The target is a bacterial protein annotated as twitching motility protein PilT, and the chain used here may be a single domain of it. The site is a mostly helical surface with a few adjoining loops, and the binder is a helical minibinder of 87 residues.

Target sequence: MSGSAPFLLDTHVVVWAVHEPDRLSTHARALITDVRHELLVSAASAWELATKSRVGKLPGGELLVATFEQQVAALGATLVDITPQDAILAGGFAWSHRDPFDRMLAAQALTRSGVLVTADPALTALAAVPTVW

Starting binder: DEDIRRFARGQRGLRRIRLRIAELEARRLGRRVSELKERALRMFIDNVEQMIESVRRRGLPRAPRIIAALREVLEEAREELRRVRRQ

Predicted starting complex, target first:
């Protein structure tokens, strides 16, 4: 039986942990370096990174996309797939926020009884999903 | 090339984080620090080798320069592994 909730990393946290760890809060750095915590990274983050790289919104994005699985492994995190249950919840749950990547991360945190690691005000304001920063 | 240098610095940072975690885990479990550092370094080296292969396979526009930067990271990690093995 798992003793604690998993921590799902939002996409910016993955990018910062890999490239600019000083941009992480003290708390987020402690969570990532504590071997007792189960860290998750969503396949939706791969989709978001590939999208932003394609449209020119992510400097160095081609490197992150090409090495995504290795970066997740280097963080000690587990890559989680998007399930039909995740997708249905993400598309339908009562929240006015329209960003599909944020909706997916919120849904996956809910379906896994996890905590979302994020500094994004939209996600921290969502009462249904526990967040930490 | 600043993005390539930043990527390489990031890999060095991740190596340091993994070694720090190995130290903390060894202390918590009552195991030799060098043993867990060696395991962490071998995993890091394998991961960087896989990155090099992925960059090559995908044919990224600046693949030769990216691979050169990653090979530097790889050699540094291999030297660190040799130092840990002497402990």
């Amino acid at each position: 039986m798992s003793g604690s909730a998993p921590f799902l990393l939002d996409t910016h946290v993955v990018v910062w942990a890999v490239h600019e760890p000083d941009r992480l809060s003290t708390h987020a750095r402690a969570l990532i370096t504590d071997v007792r915590h189960e860290l998750l990274v969503s396949a939706a983050s791969a989709w978001e990174l590939a999208t932003k790289s394609r449209v020119g919104k992510l400097p160095g994005g081609e490197l992150l996309v090409a090495t995504f699985e290795q970066q997740v492994a280097a963080l000690g995190a587990t890559l989680v797939d998007i399930t039909p249950q995740d997708a249905i919840l993400a598309g339908g749950f009562a929240w006015s926020h329209r960003d599909p990547f944020d909706r997916m991360l919120a849904a996956q945190a809910l379906t896994r009884s996890g905590v979302l690691v994020t500094a994004d005000p939209a996600l921290t304001a969502l009462a249904a999903v526990p967040t930490v920063w | 090339d600043e993005d390539i240098r930043r990527f390489a610095r990031g890999q060095r940072g991740l190596r340091r984080i993994r070694l720090r975690i190995a130290e903390l885990e060894a202390r918590r479990l009552g195991r030799r620090v060098s043993e867990l550092k060696e395991r962490a370094l071998r995993m890091f080296i394998d991961n960087v080798e896989q990155m090099i292969e992925s960059v090559r396979r995908r044919g990224l526009p600046r693949a030769p320069r990216i691979i050169a930067a990653l090979r530097e990271v790889l050699e540094e990690a291999r030297e660190e592994l040799r130092r840990v093995r002497r402990q």

Every structure and outcome below is a computed prediction, and nothing has been measured experimentally.

At the start, binder helix 1 lies against target H19, T33, V35, L63, T67, Q71 and L75. Helix 2 runs along target A66, T67 and Q70, the following loop meets target E62, and helix 3 reaches target L63. Each trial mutates the parent sequence, meaning the best design so far, and is compared with it. All mutations are in the binder.

Trial 1, L60F, is computed to be unfavorable. The loop leucine rests against target E62, and phenylalanine keeps that contact while also reaching target A66. The added contact brings no benefit, and the contacts do not explain the decline.

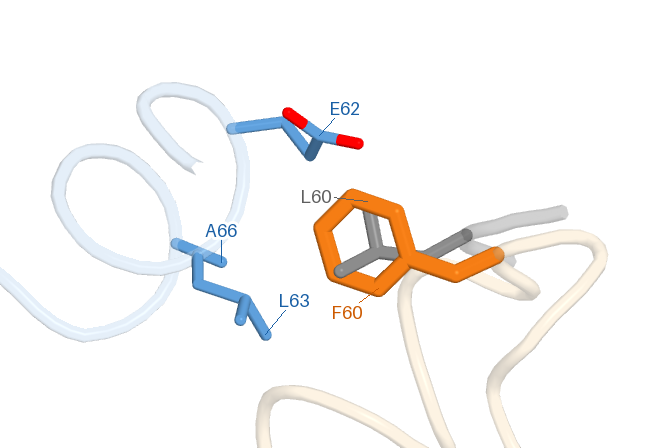
L60F beside target E62, L63 and A66, with the old side chain in gray, the new one in orange and target residues in blue. In every panel, a dashed line is a polar contact in that particular model; the text goes by what most predictions agree on, which may be fewer bonds.

Trial 2, I4S, is predicted to destabilize the complex. Neither side chain at this helix 1 position holds a lasting contact with the target, but the salt bridge from binder R62 to target E62 disappears. The effect may be indirect, perhaps through the binder's own packing.

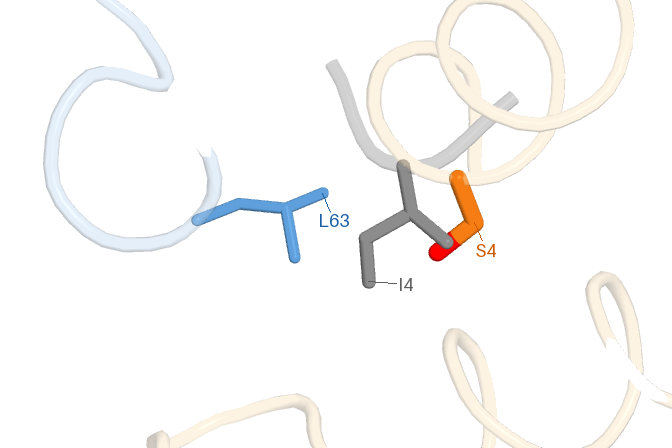
I4S with target L63.

In trial 3, M51H/R58I is strongly disfavored by the calculation. In helix 2 of the parent sequence, M51 lies against target T67 and Q70, and R58 against target A66. The mutant cannot be placed reliably on the target, and the damage cannot be assigned to either mutation alone.

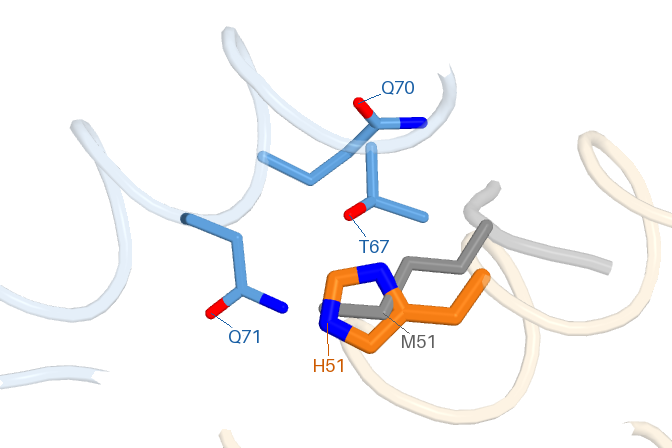
M51H with target T67, Q70 and Q71.

Trial 4, F7I/Q50K, is expected to give a weaker binder. F7 in helix 1 spans target H19, L63, T67 and Q71, whereas isoleucine reaches only H19 and L63. In helix 2, lysine merely grazes target Q70, against which Q50 was packed. Binder L60 also leaves target E62, and gains elsewhere, including a salt bridge from binder R6 to target E20, do not compensate.

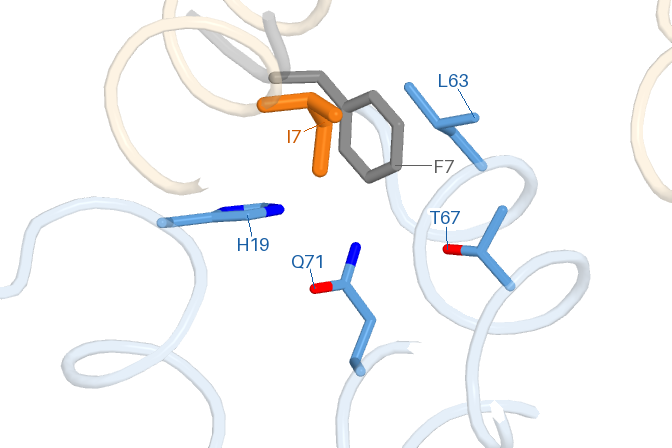
F7I among target H19, L63, T67 and Q71.

Trial 5, F7L/L14I, is computed to be about neutral, and the parent sequence stays. Leucine at position 7 retains only target L63. Further along helix 1, isoleucine settles against target A74, which L14 only brushed, and binder M51 gains target Q71. These gains may offset the loss of the ring.

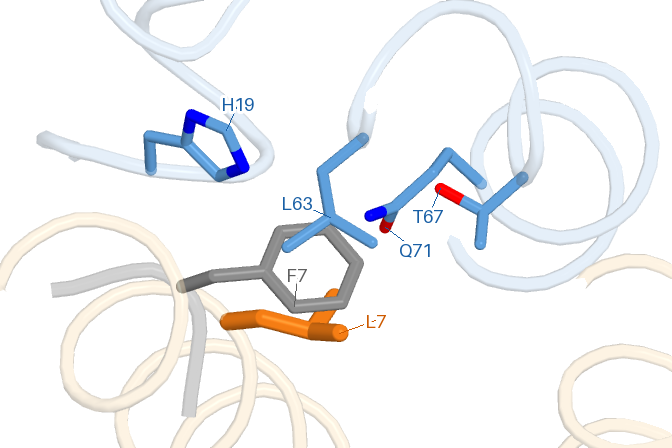
F7L among target H19, L63, T67 and Q71.

In trial 6, V55S is predicted to destabilize the complex greatly. V55 in helix 2 makes only a glancing contact with target T67, yet with serine there the binder has no dependable placement. A plausible reading is that valine supports the hydrophobic packing between the binder's helices.

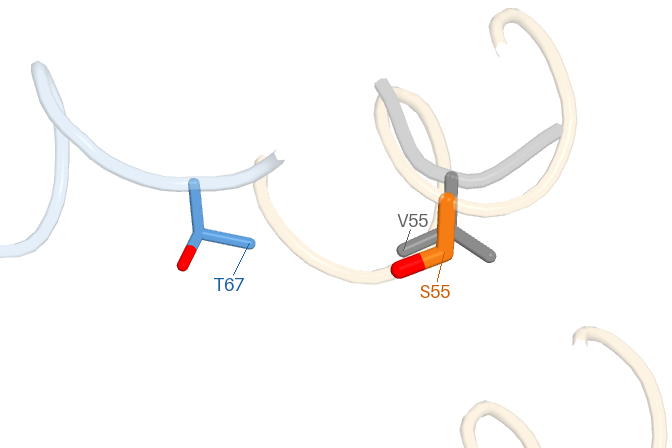
V55S with target T67.

Trial 7, R28M/L60K, is computed to be highly unfavorable. Methionine in helix 1 makes fuller contact with target V35 than R28 did. In the loop, lysine gives up the leucine's contact with target E62 and forms no steady salt bridge in return, so a nearby opposite charge does not guarantee a pairing.

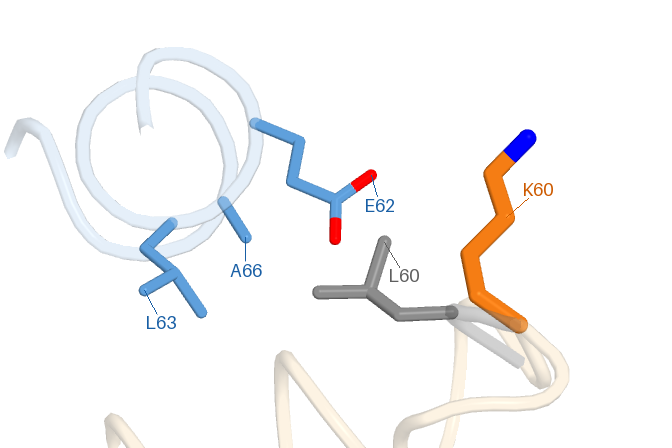
L60K near target E62, L63 and A66.

Trial 8, R18N, is disfavored by the calculation. The arginine in helix 1 hydrogen bonds to the backbone of target L75, while the shorter asparagine bonds to that of target A74. Binder R6 also gains a salt bridge to target E20. These changes offer no clear reason for the result.

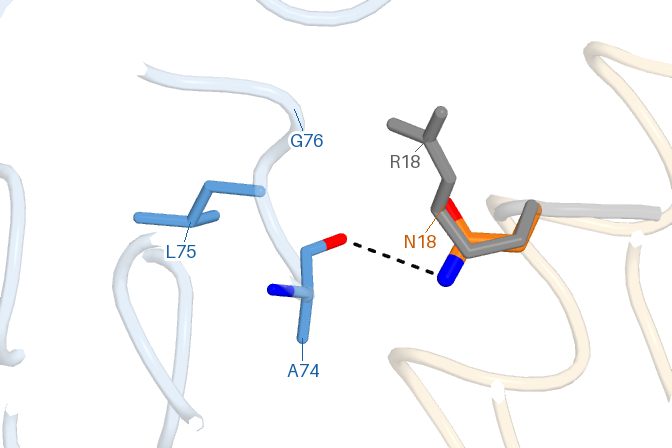
R18N beside target A74, L75 and G76.

In trial 9, M51S is predicted to stabilize the complex greatly, and the mutant becomes the parent sequence. Serine lies against target T67 and Q70, as methionine did, and binder R6 pairs with target E20. That salt bridge also appeared in disfavored trials, so it is unlikely to explain the gain alone. More probably, a small side chain lets helix 2 sit more comfortably against the target helix.

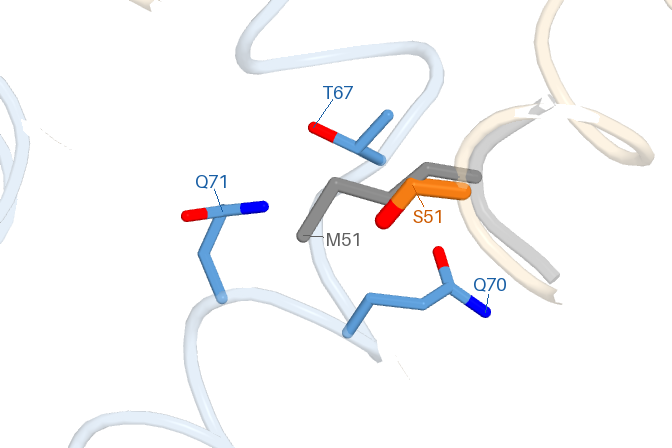
M51S with target T67, Q70 and Q71.

Trial 10, G10M/S51T, is expected to give a much weaker binder. Methionine in helix 1 covers target V18 and H19, where glycine hardly reached V18. Threonine keeps target T67 but loses Q70, and binder D3 comes away from target G60. Both mutations add bulk, and either could disturb the fit.

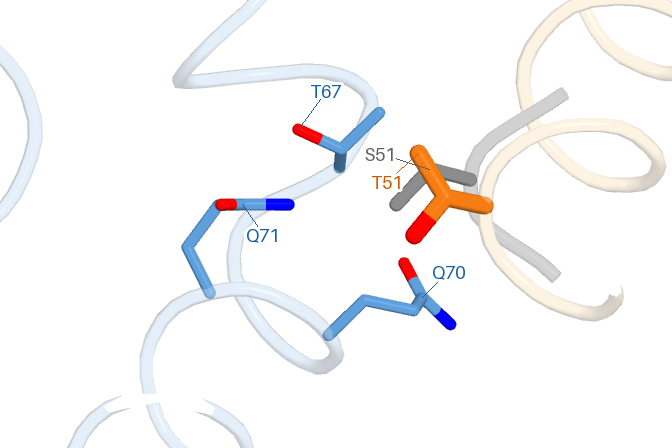
S51T with target T67, Q70 and Q71.

In trial 11, R6E/R62E is computed to be unfavorable. R6 in helix 1 and R62 in the loop form salt bridges with target E20 and E62, respectively. After the charge reversals, binder E6 sits close to the like charge of target E20, and binder position 62 has no stable partner. This suggests that acidic side chains suit these parts of the site poorly.

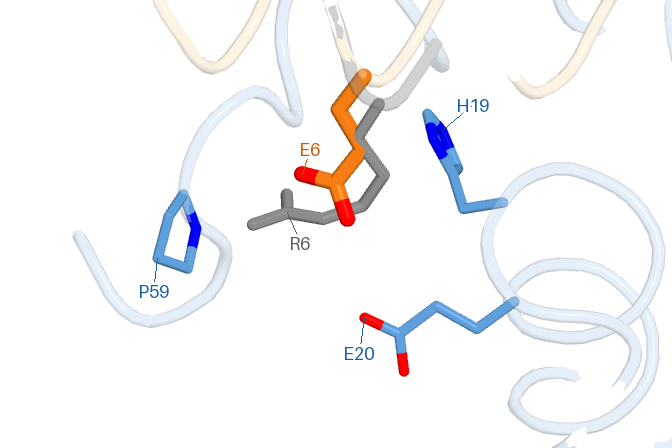
R6E near target H19, E20 and P59.

Trial 12, F7S, is strongly disfavored by the calculation. In this parent sequence the ring lies across target V18, H19, L63, T67 and Q71, while serine only skims H19 and L63. As a single mutation, this is good evidence that the patch needs a sizeable hydrophobic side chain to cover it.

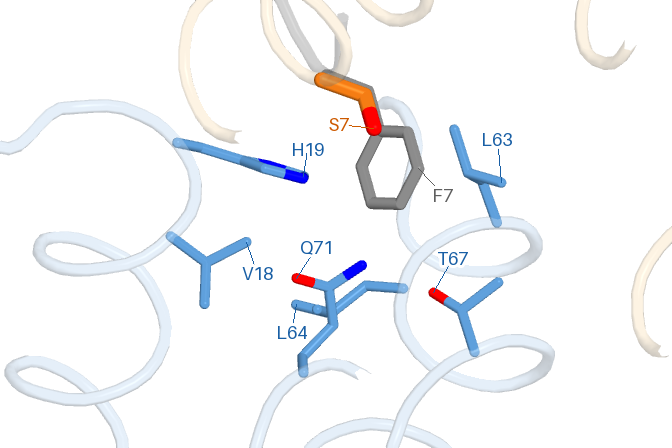
F7S among target V18, H19, L63, L64, T67 and Q71.

Trial 13, Q11L/R28Y, is predicted to destabilize the complex severely. Leucine cannot make the hydrogen bond from Q11 in helix 1 to target Q71. Tyrosine removes a positive charge near target R36 but finds no lasting contact. Binder N47 also loses its hold on target Q70, and binder F7 leaves target T67, suggesting a disturbance across helices 1 and 2.

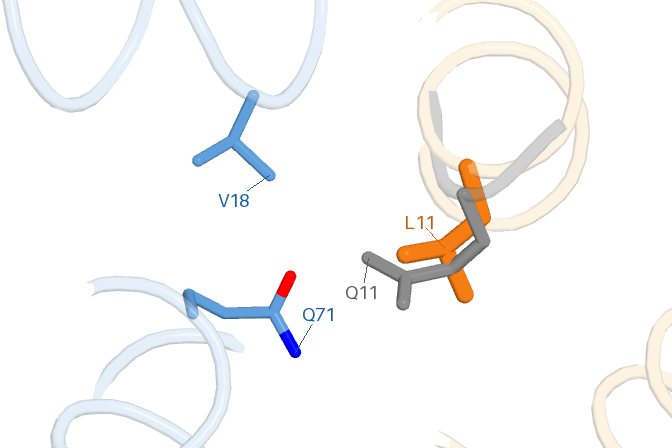
Q11L with target V18 and Q71.

In trial 14, I21H/R62K is expected to bind about as well as the parent sequence, which is retained. Histidine in helix 1 keeps the isoleucine's contact with target V35 but not T33. Lysine drops the salt bridge to target E62, while binder L60 picks up target L63. The lost contacts appear dispensable or compensated.

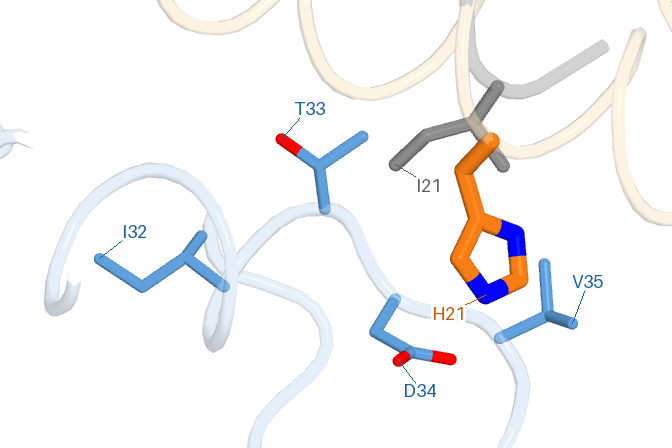
I21H beside target I32, T33, D34 and V35.

Trial 15, G10S/R58V, is favored by the calculation, and both mutations are carried forward. Unlike glycine, serine nestles against target V18 and H19, hydrogen bonding to H19 and to the backbone of V18. Valine touches target A66 more lightly than R58 did, binder S54 loses its hydrogen bond to that residue's backbone, and binder I21 leaves target V35. The serine's new bonds are a plausible source of the gain, but neither mutation is tested alone.

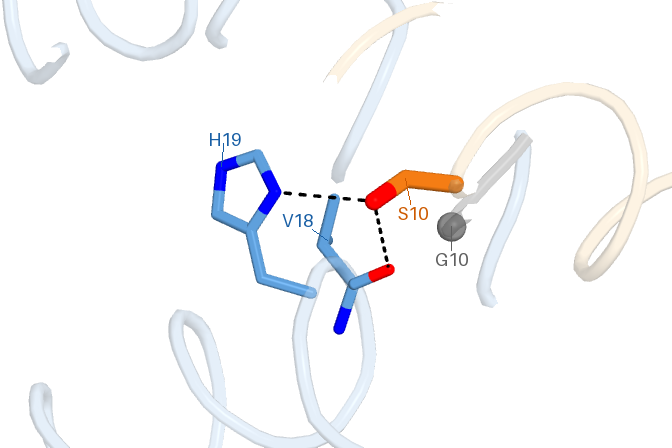
G10S with target V18 and H19.

In trial 16, I4L/S51T is computed to be very unfavorable. Leucine loses the faint contact of I4 with target L63. Threonine touches target T67 and Q70, where serine in this parent sequence touches only T67, but binder D3, F7 and S10 lose their packing against target G60, T67 and V18, respectively. Both trials containing S51T fare badly, hinting that an extra methyl group is too much, although each includes another mutation.

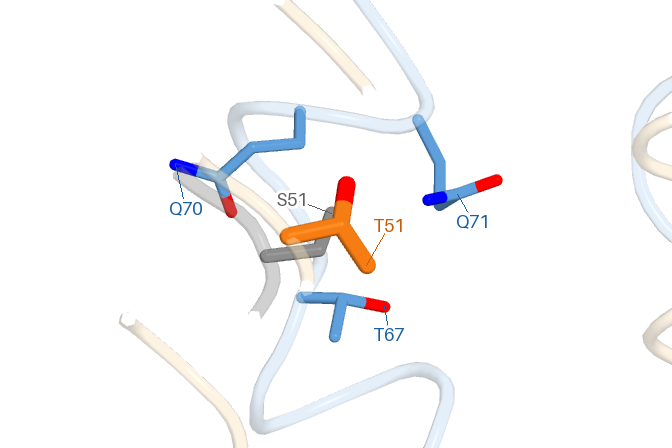
S51T beside target T67, Q70 and Q71.

Trial 17, S10F/R18A, is expected to give a far weaker binder. Phenylalanine reaches target V18 and L75 but forfeits the serine's hydrogen bonds, and alanine cannot replace the arginine's bond to the backbone of target L75. Binder D3 and I21 also part from target G60 and T33. The added hydrophobic contact apparently cannot make up for these losses.

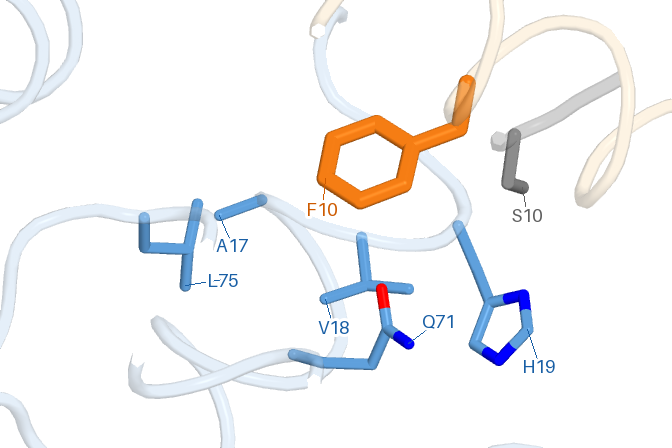
S10F among target A17, V18, H19, Q71 and L75.

In trial 18, R18N/I66V is predicted to stabilize the complex, and both mutations are kept. Asparagine again moves the backbone hydrogen bond from target L75 to A74, and valine in helix 3 preserves the isoleucine's contact with target L63. R18N alone was disfavored in trial 8, so the difference may lie in I66V or in the mutations adopted since. The contacts do not settle which.

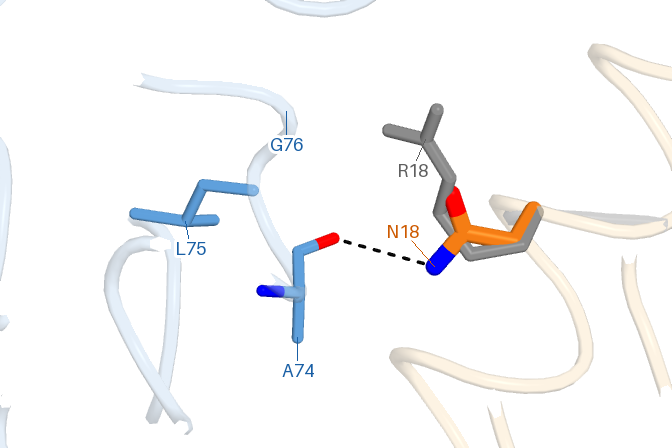
R18N with target A74, L75 and G76.

The best design overall is that of trial 18, carrying G10S/R18N/M51S/R58V/I66V. It is expected to be a much stronger binder than the starting design, and its interface is predicted with confidence.

Final binder: DEDIRRFARSQRGLRRINLRIAELEARRLGRRVSELKERALRMFIDNVEQSIESVRRVGLPRAPRVIAALREVLEEAREELRRVRRQ

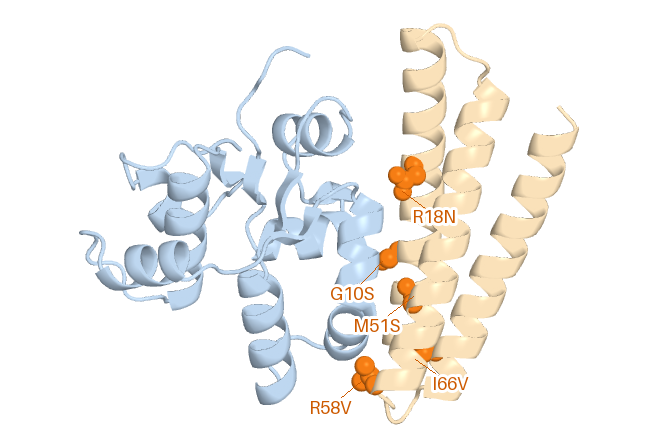
The whole final complex, with the target in pale blue, the binder in pale orange and the side chains that differ from the start as orange spheres.

Against this target, the predictions favor a large hydrophobic side chain flanked by polar ones on binder helix 1. Phenylalanine at position 7 covers target H19, L63, T67 and Q71, and leucine is tolerated there alongside L14I. Serine at 10 hydrogen bonds to target V18 and H19, and glutamine at 11 to target Q71. Position 18 bonds to the target backbone at A74 or L75, with the choice of asparagine or arginine unresolved outside its context.

On helix 2, the clearest preference is for a small serine at 51, facing target T67 and Q70, with valine retained at 55. Binder N47 and S54 add hydrogen bonds to the target backbone. Aliphatic side chains at binder 58, 60 and 66 lie against target E62, L63 and A66, and arginines at binder 6 and 62 are favored over a pair of glutamates.

The predictions argue against serine at binder 4, 7 or 55 and phenylalanine at 60. With less certainty, because the mutations came in pairs, they also disfavor bulky residues at 10, leucine at 11, threonine or histidine at 51, and lysine at 60.